Interviewer: The target is an ABM domain-containing protein: MITEIATLRIDSAKSAEFEAAVAAAATYFKADAGCHGMSLEKVIEDPGVYNLRVLWETVEAHTVGFRGSDNFQQWRALAGPFFIEPPKVVHCETVGNYF

The starting nanobody is: EVQLAESGGGLVEPGGSLRLSCAASGRISDYDQLGWGRQAPGKQRELVATILDNGITAYVDSVKGRFTISRDNAKNTVYLQMNSLKPEDTAVYYCNADSYFLPKDEGQSWGQGTQVTVSS

Structure prediction before any mutation:
């Protein structure tokens, strides 16, 4: 299991529409066999910035499996129009769960 | 809008090596993900290797350890080094560029393909 953290920037005036679009797109992540969780975090200090957190079995489950699928195209169609700059993506290993 | 042209395919014996190249008409640094897909006879095209703009690479299990994707932004070129080739690697190989930021019909491009045949 690894965690994708995608930092997304949108026009903060469109936050409600964006959040609804991400919620609608969750089914496409859930349908992917390599995906095990998805959440969206809004950055309190910088309205319009979000972290999308996705649990993947592996990096290739994300970048090869999902990004190569029709499910990814559906996600991009819903959320992509809101992005005002390219998403910034990292993949993280959990080094500890402390409480 | 980026045009992609593959080269380097051919006939090779099992265990042999080939290096595929992909020349791009637009800047490959504009795409957050570059990759190689392949289409075997009677099968759907599938991505087998990817490289992100931050340098992270990923591979399907069937090619991991044998194939290496790389990029040269100065030459505007993506490469696939294929070692220890097997008959099951026989396919048309396609270069892929994708920009998450753009819609599918603007942000994703595939090349015309180059044939790789692994046969004795």

Designer: Every structure and binding outcome here is a computed prediction, not a measurement.

Interviewer: The first candidate changes the binder with p.Ser29Glu, p.Gln33Leu, p.Ile56Arg and p.Tyr100Glu. Ser29 has no lasting contact, Gln33 touches target Thr63 and Arg67, and Ile56 grazes target Val59. Tyr100, in CDR3, lies among target Phe72, Trp75, Phe83 and Pro87.

Designer: Predicted affinity rises, making this the running best. Glu29 stays free, Leu33 keeps only Arg67, and Arg56 rests on Val59. Glu100 retains tyrosine's neighbours and its hydrogen bond to Trp75. No single swap can take the credit.

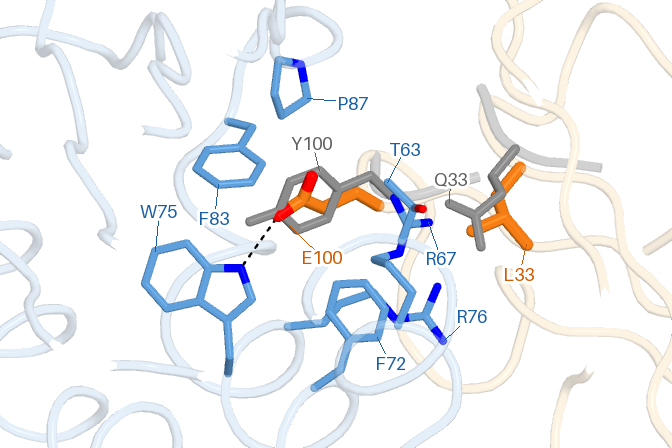
The swaps p.Tyr100Glu and p.Gln33Leu, old side chains gray and new orange, with target residues including Arg67 and Trp75 in blue. In every panel, a dashed line is a polar contact in that particular model; only those that persist from model to model count as bonds in the text.

Interviewer: What about p.Ala58Tyr in CDR2, where alanine touches target Glu60?

Designer: It is a better predicted binder and is carried forward. Tyr58 spans target Val59, Glu60 and Thr63, so the ring probably covers helix surface that a methyl group cannot.

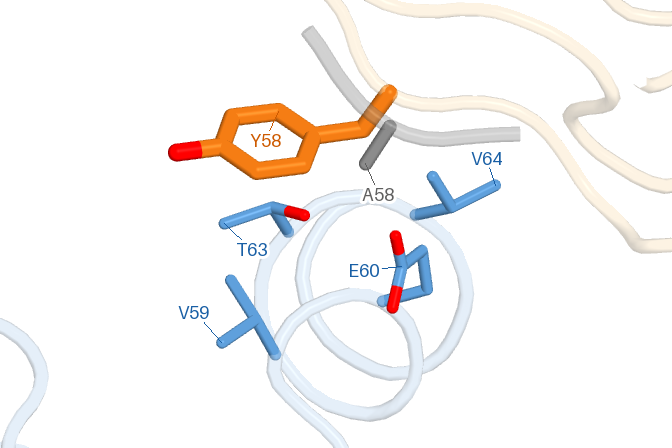
The swap p.Ala58Tyr beside target Val59, Glu60 and Thr63.

Interviewer: And p.Phe101Arg? This CDR3 phenylalanine lies along target Phe83, Ile84, Glu85 and Pro86.

Designer: Predicted affinity falls, so Phe101 stays. Arginine loses Ile84, and binder Glu100 loses target Pro87. This largely nonpolar loop seems to prefer a ring to a positive charge.

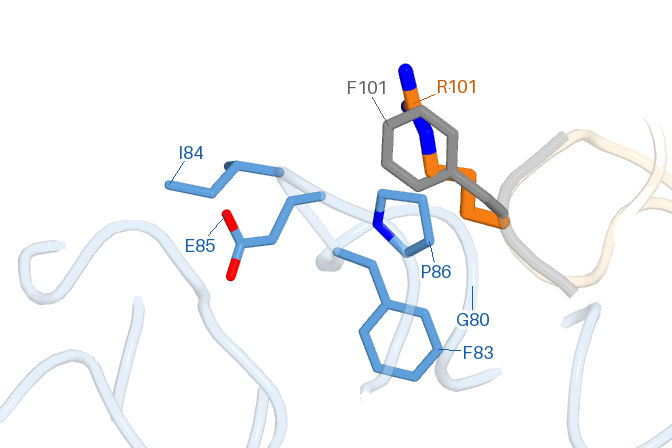
The swap p.Phe101Arg along target Phe83 to Pro86.

Interviewer: Binder Asp98, in CDR3, hydrogen-bonds to target Gln73 and forms a salt bridge with Arg76. What does p.Asp98Asn do?

Designer: Predicted affinity is about level, and Asp98 remains. Asparagine bonds to target Arg67 instead, while binder Lys104 and Gln108 gain hydrogen bonds to Arg76 and Gln73, perhaps offsetting the lost charge pair.

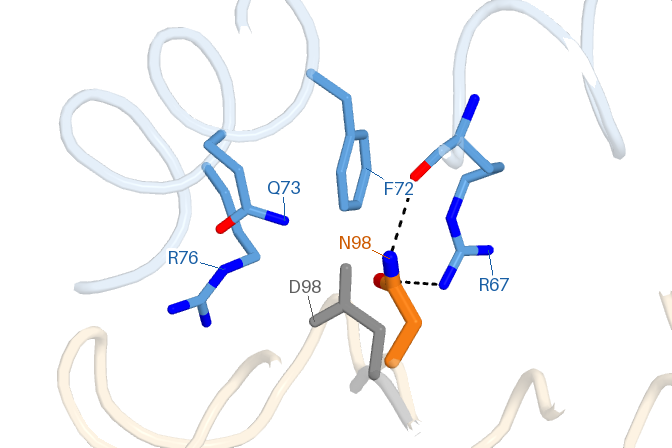
The swap p.Asp98Asn among target Arg67, Gln73 and Arg76.

Interviewer: Next come p.Thr50Met, p.Asp98Met, p.Ser99Asp and p.Glu100Val together. The old residues hydrogen-bond to target Thr63, Gln73, Arg76 and Trp75, respectively.

Designer: This is expected to be a far weaker binder and is dropped. It cannot be placed reliably on the target. Disturbing so many polar contacts may be responsible, but the swaps cannot be separated.

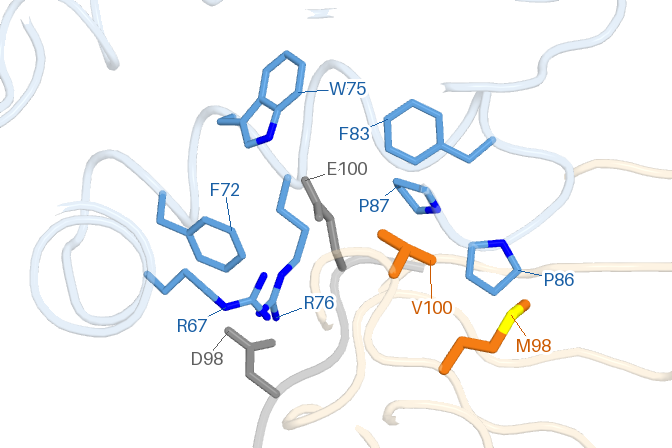
The swaps p.Glu100Val and p.Asp98Met with target Trp75 and Arg76.

Interviewer: How about p.Leu102Phe with p.Glu106Ala, both in CDR3? The leucine's backbone bonds to target Arg76, and the glutamate has no regular partner.

Designer: The pair is predicted to bind better and joins the running best. Phe102 rests against target Arg76 and Gly80, while Ala106 only brushes Arg76. Glycine may leave room for a flat ring on the helix, though either swap could contribute.

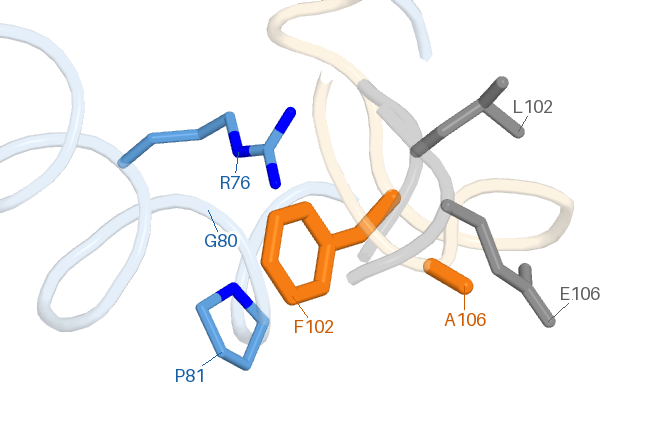
The swaps p.Leu102Phe and p.Glu106Ala near target Arg76 and Gly80.

Interviewer: And p.Leu33Val with p.Asp98Ser? Leu33, in CDR1, leans on target Arg67, and Asp98 holds target Gln73 and Arg76.

Designer: Predicted affinity falls sharply, and neither is kept. Val33 still meets Arg67, and Ser98 bonds there too, leaving its former partners. Asparagine leaves them without penalty, so that loss alone is an incomplete explanation.

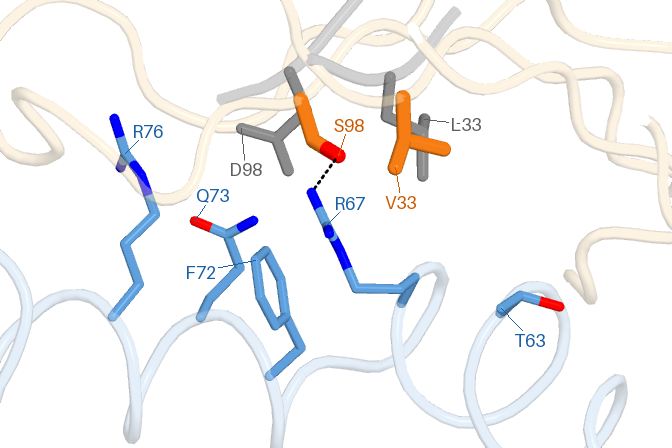
The swaps p.Asp98Ser and p.Leu33Val with target Arg67, Gln73 and Arg76.

Interviewer: Another candidate combines p.Tyr58Phe, p.Asp98Pro, p.Ser99Ala and p.Asp105Gln. Tyr58 covers the helix around target Glu60, Asp98 and Ser99 engage target Arg76, and Asp105 has no stable contact.

Designer: It is a much poorer predicted binder, with no dependable placement, and is set aside. Proline might distort CDR3 by restricting its backbone, but its effect is not isolated.

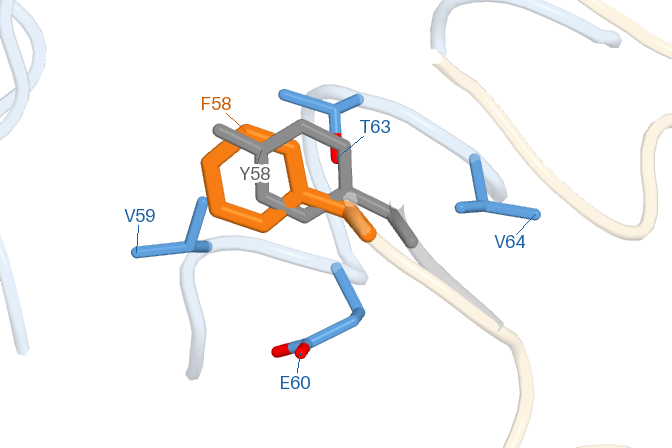
The swap p.Tyr58Phe with target Val59, Glu60 and Thr63.

Interviewer: What of p.Asp98Glu with p.Gln108Lys? Both old residues contact target Gln73, and Asp98 also pairs with Arg76.

Designer: The candidate is predicted to bind far worse, so the running best stands. Glu98 pairs with target Arg67 instead, Lys108 stays on Gln73, and binder Phe102 loses Arg76. The longer acid or the added positive charge may unsettle the loop.

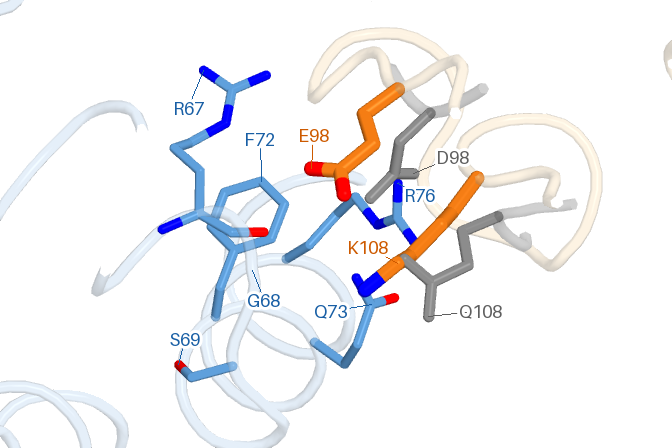
The swaps p.Asp98Glu and p.Gln108Lys near target Arg67, Gln73 and Arg76.

Interviewer: Binder Asp32, in CDR1, forms a salt bridge with target Arg67. What happens with p.Asp32Ser?

Designer: Predicted affinity falls steeply, and no trustworthy complex emerges. Asp32 stays. A short, neutral serine cannot replace the charge pair, which suggests that this bridge anchors the binder.

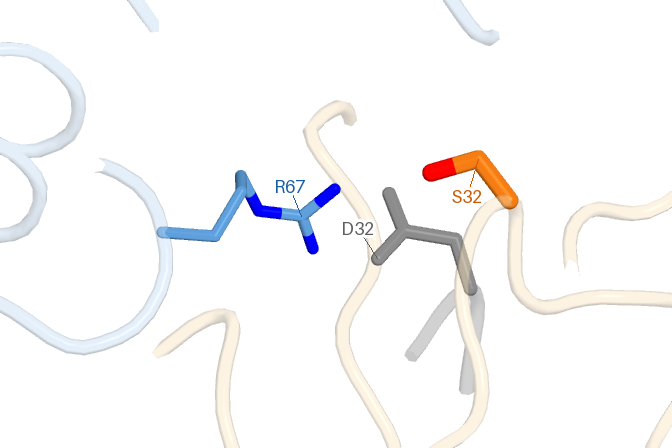
The swap p.Asp32Ser with target Arg67.

Interviewer: And p.Glu100Asp? The glutamate touches target Phe72, Phe83 and Pro87 and bonds to Trp75.

Designer: Predicted affinity hardly moves, and Glu100 is retained. The shorter acid keeps only Phe72 and Pro87, so the other contacts appear dispensable.

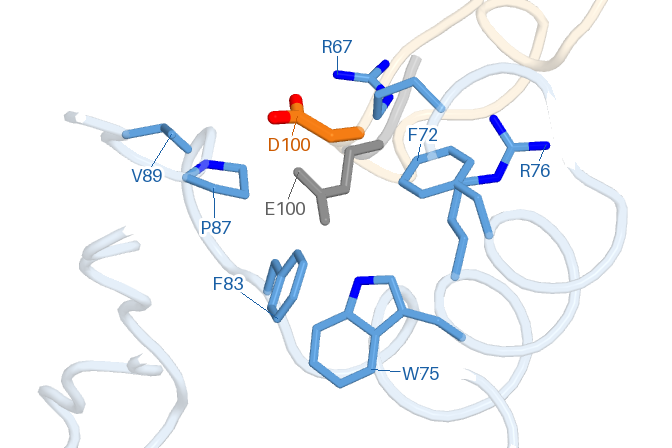
The swap p.Glu100Asp among target Phe72, Trp75, Phe83 and Pro87.

Interviewer: How does p.Leu33Glu fare, where leucine lies against target Arg67?

Designer: It is expected to be a weaker binder and is not adopted. Glu33 keeps the contact and adds a salt bridge, so the contacts don't explain the result. Possibly, shedding water from another acid beside binder Asp32 costs more than it returns.

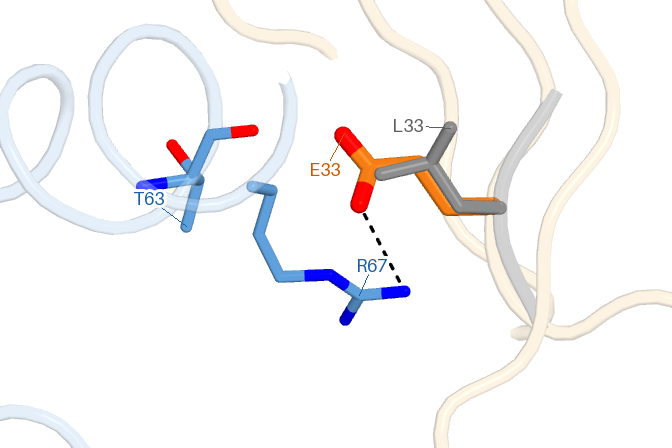
The swap p.Leu33Glu beside target Thr63 and Arg67.

Interviewer: What about p.Phe102Tyr, at the ring covering target Arg76 and Gly80?

Designer: It is predicted to bind about equally well, and Phe102 stays. Tyr102 trades that packing for a backbone hydrogen bond to Arg76. The hydroxyl seems to offer no net benefit.

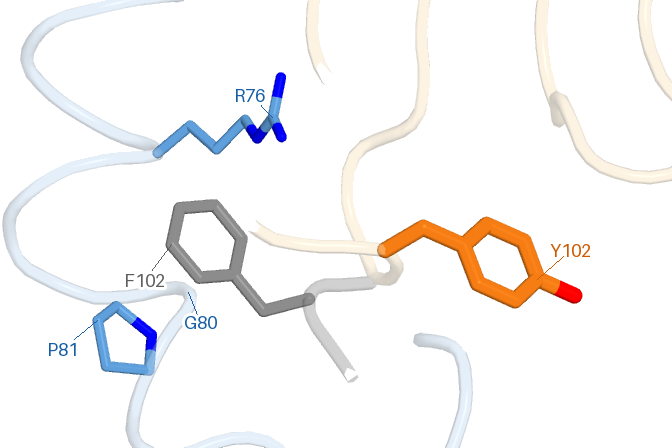
The swap p.Phe102Tyr near target Arg76, Gly80 and Pro81.

Interviewer: And p.Tyr58Ala with p.Phe102Leu? Tyr58 contacts target Val59, Glu60 and Thr63, and Phe102 contacts target Arg76 and Gly80.

Designer: That gives a poorer predicted binder, so both rings remain. Ala58 reaches only Glu60, and Leu102 just skims Arg76. Reduced coverage of the helices is the likely cause.

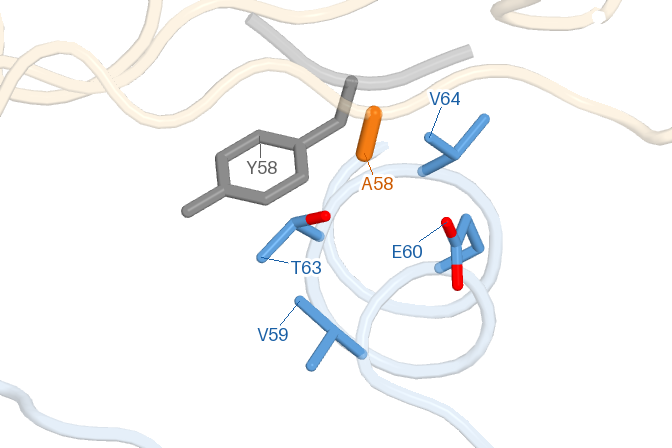
The swap p.Tyr58Ala beside target Val59, Glu60 and Thr63.

Interviewer: Consider p.Asp98Glu, p.Phe102Leu, p.Gly107Tyr and p.Gln108Gly, all in CDR3. Asp98 and Phe102 engage target Arg76, Gly107 grazes it, and Asp98 and Gln108 meet target Gln73.

Designer: Predicted affinity falls a long way, and none is kept. Glu98 preserves the Arg76 bridge, but Leu102 disengages, and Tyr107 and Gly108 make only glancing contact. The bridge alone appears insufficient.

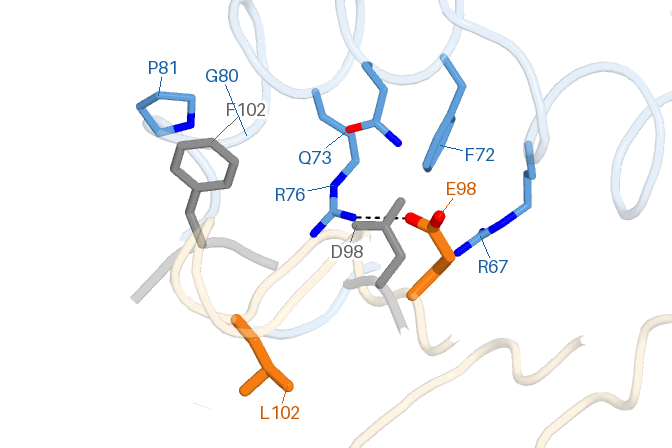
The swaps p.Asp98Glu and p.Phe102Leu with target Gln73, Arg76 and Gly80.

Interviewer: What about p.Leu33Phe, p.Tyr59Phe, p.Phe102Tyr and p.Asp105Lys? Leu33 meets target Arg67, binder Tyr59 brushes target Glu60 and Val64, Phe102 covers target Arg76 and Gly80, and Asp105 has no steady partner.

Designer: This candidate is predicted to bind much worse and is discarded. Its position on the target is uncertain. Since Tyr102 alone is tolerated, the other swaps or their combination are probably responsible.

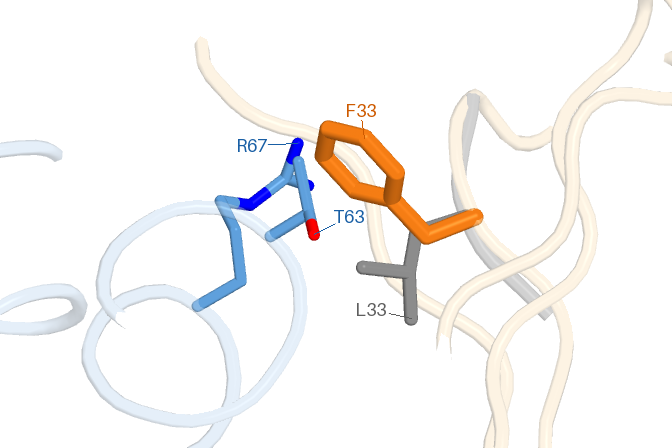
The swap p.Leu33Phe, laid onto the earlier design's pose, near target Thr63 and Arg67.

Interviewer: And p.Asp32Glu with p.Leu52Tyr? Asp32 pairs with target Arg67, while Leu52, in CDR2, scarcely reaches target Thr63.

Designer: It is expected to be a far weaker binder, so neither is retained. Glu32 keeps the bridge, and Tyr52 gains target Arg67, Gly68 and Gln73, while binder Tyr58 loses target Glu60. The larger residues may shift the binder, but the contacts give no clear explanation.

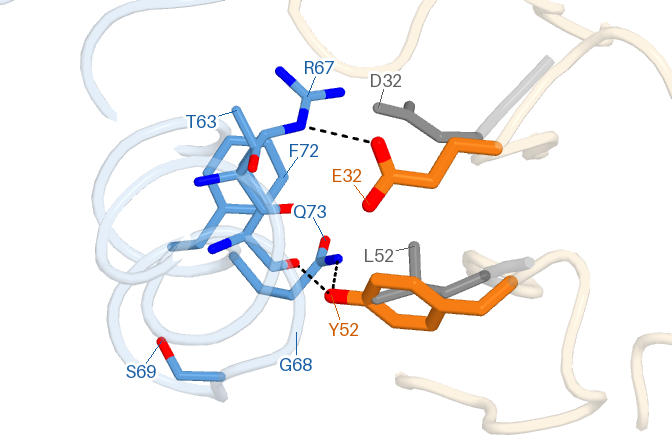
The swaps p.Leu52Tyr and p.Asp32Glu near target Arg67, Gly68 and Gln73, with the old binder laid onto the new pose.

Interviewer: Which design is best overall?

Designer: It carries p.Ser29Glu, p.Gln33Leu, p.Ile56Arg, p.Ala58Tyr, p.Tyr100Glu, p.Leu102Phe and p.Glu106Ala. It is a far better predicted binder than the start, with a confidently modelled interface: EVQLAESGGGLVEPGGSLRLSCAASGRIEDYDLLGWGRQAPGKQRELVATILDNGRTYYVDSVKGRFTISRDNAKNTVYLQMNSLKPEDTAVYYCNADSEFFPKDAGQSWGQGTQVTVSS

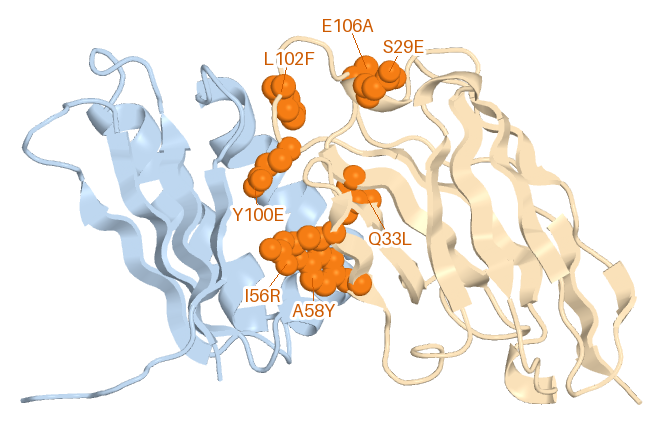
The final complex, target pale blue and binder pale orange, with side chains that differ from the start as orange spheres.

Interviewer: What does this target want from a binder?

Designer: The predictions favor short acids facing its arginines: binder Asp32 against target Arg67, and Asp98 against Arg76, although asparagine is tolerated at 98. They also favor aromatic rings, with binder Tyr58 on the helix around target Glu60, Phe101 along the loop from Phe83 to Pro86, and phenylalanine or tyrosine at 102 beside Arg76. Binder position 100 accepts either acid, and 33 prefers leucine to glutamate.

They disfavor serine at binder position 32, arginine at 101, and removing the rings at 58 and 102 together. Every candidate that changes Asp98 alongside other residues is predicted to bind far worse, and an extra salt bridge or hydrogen bond does not guarantee higher predicted affinity.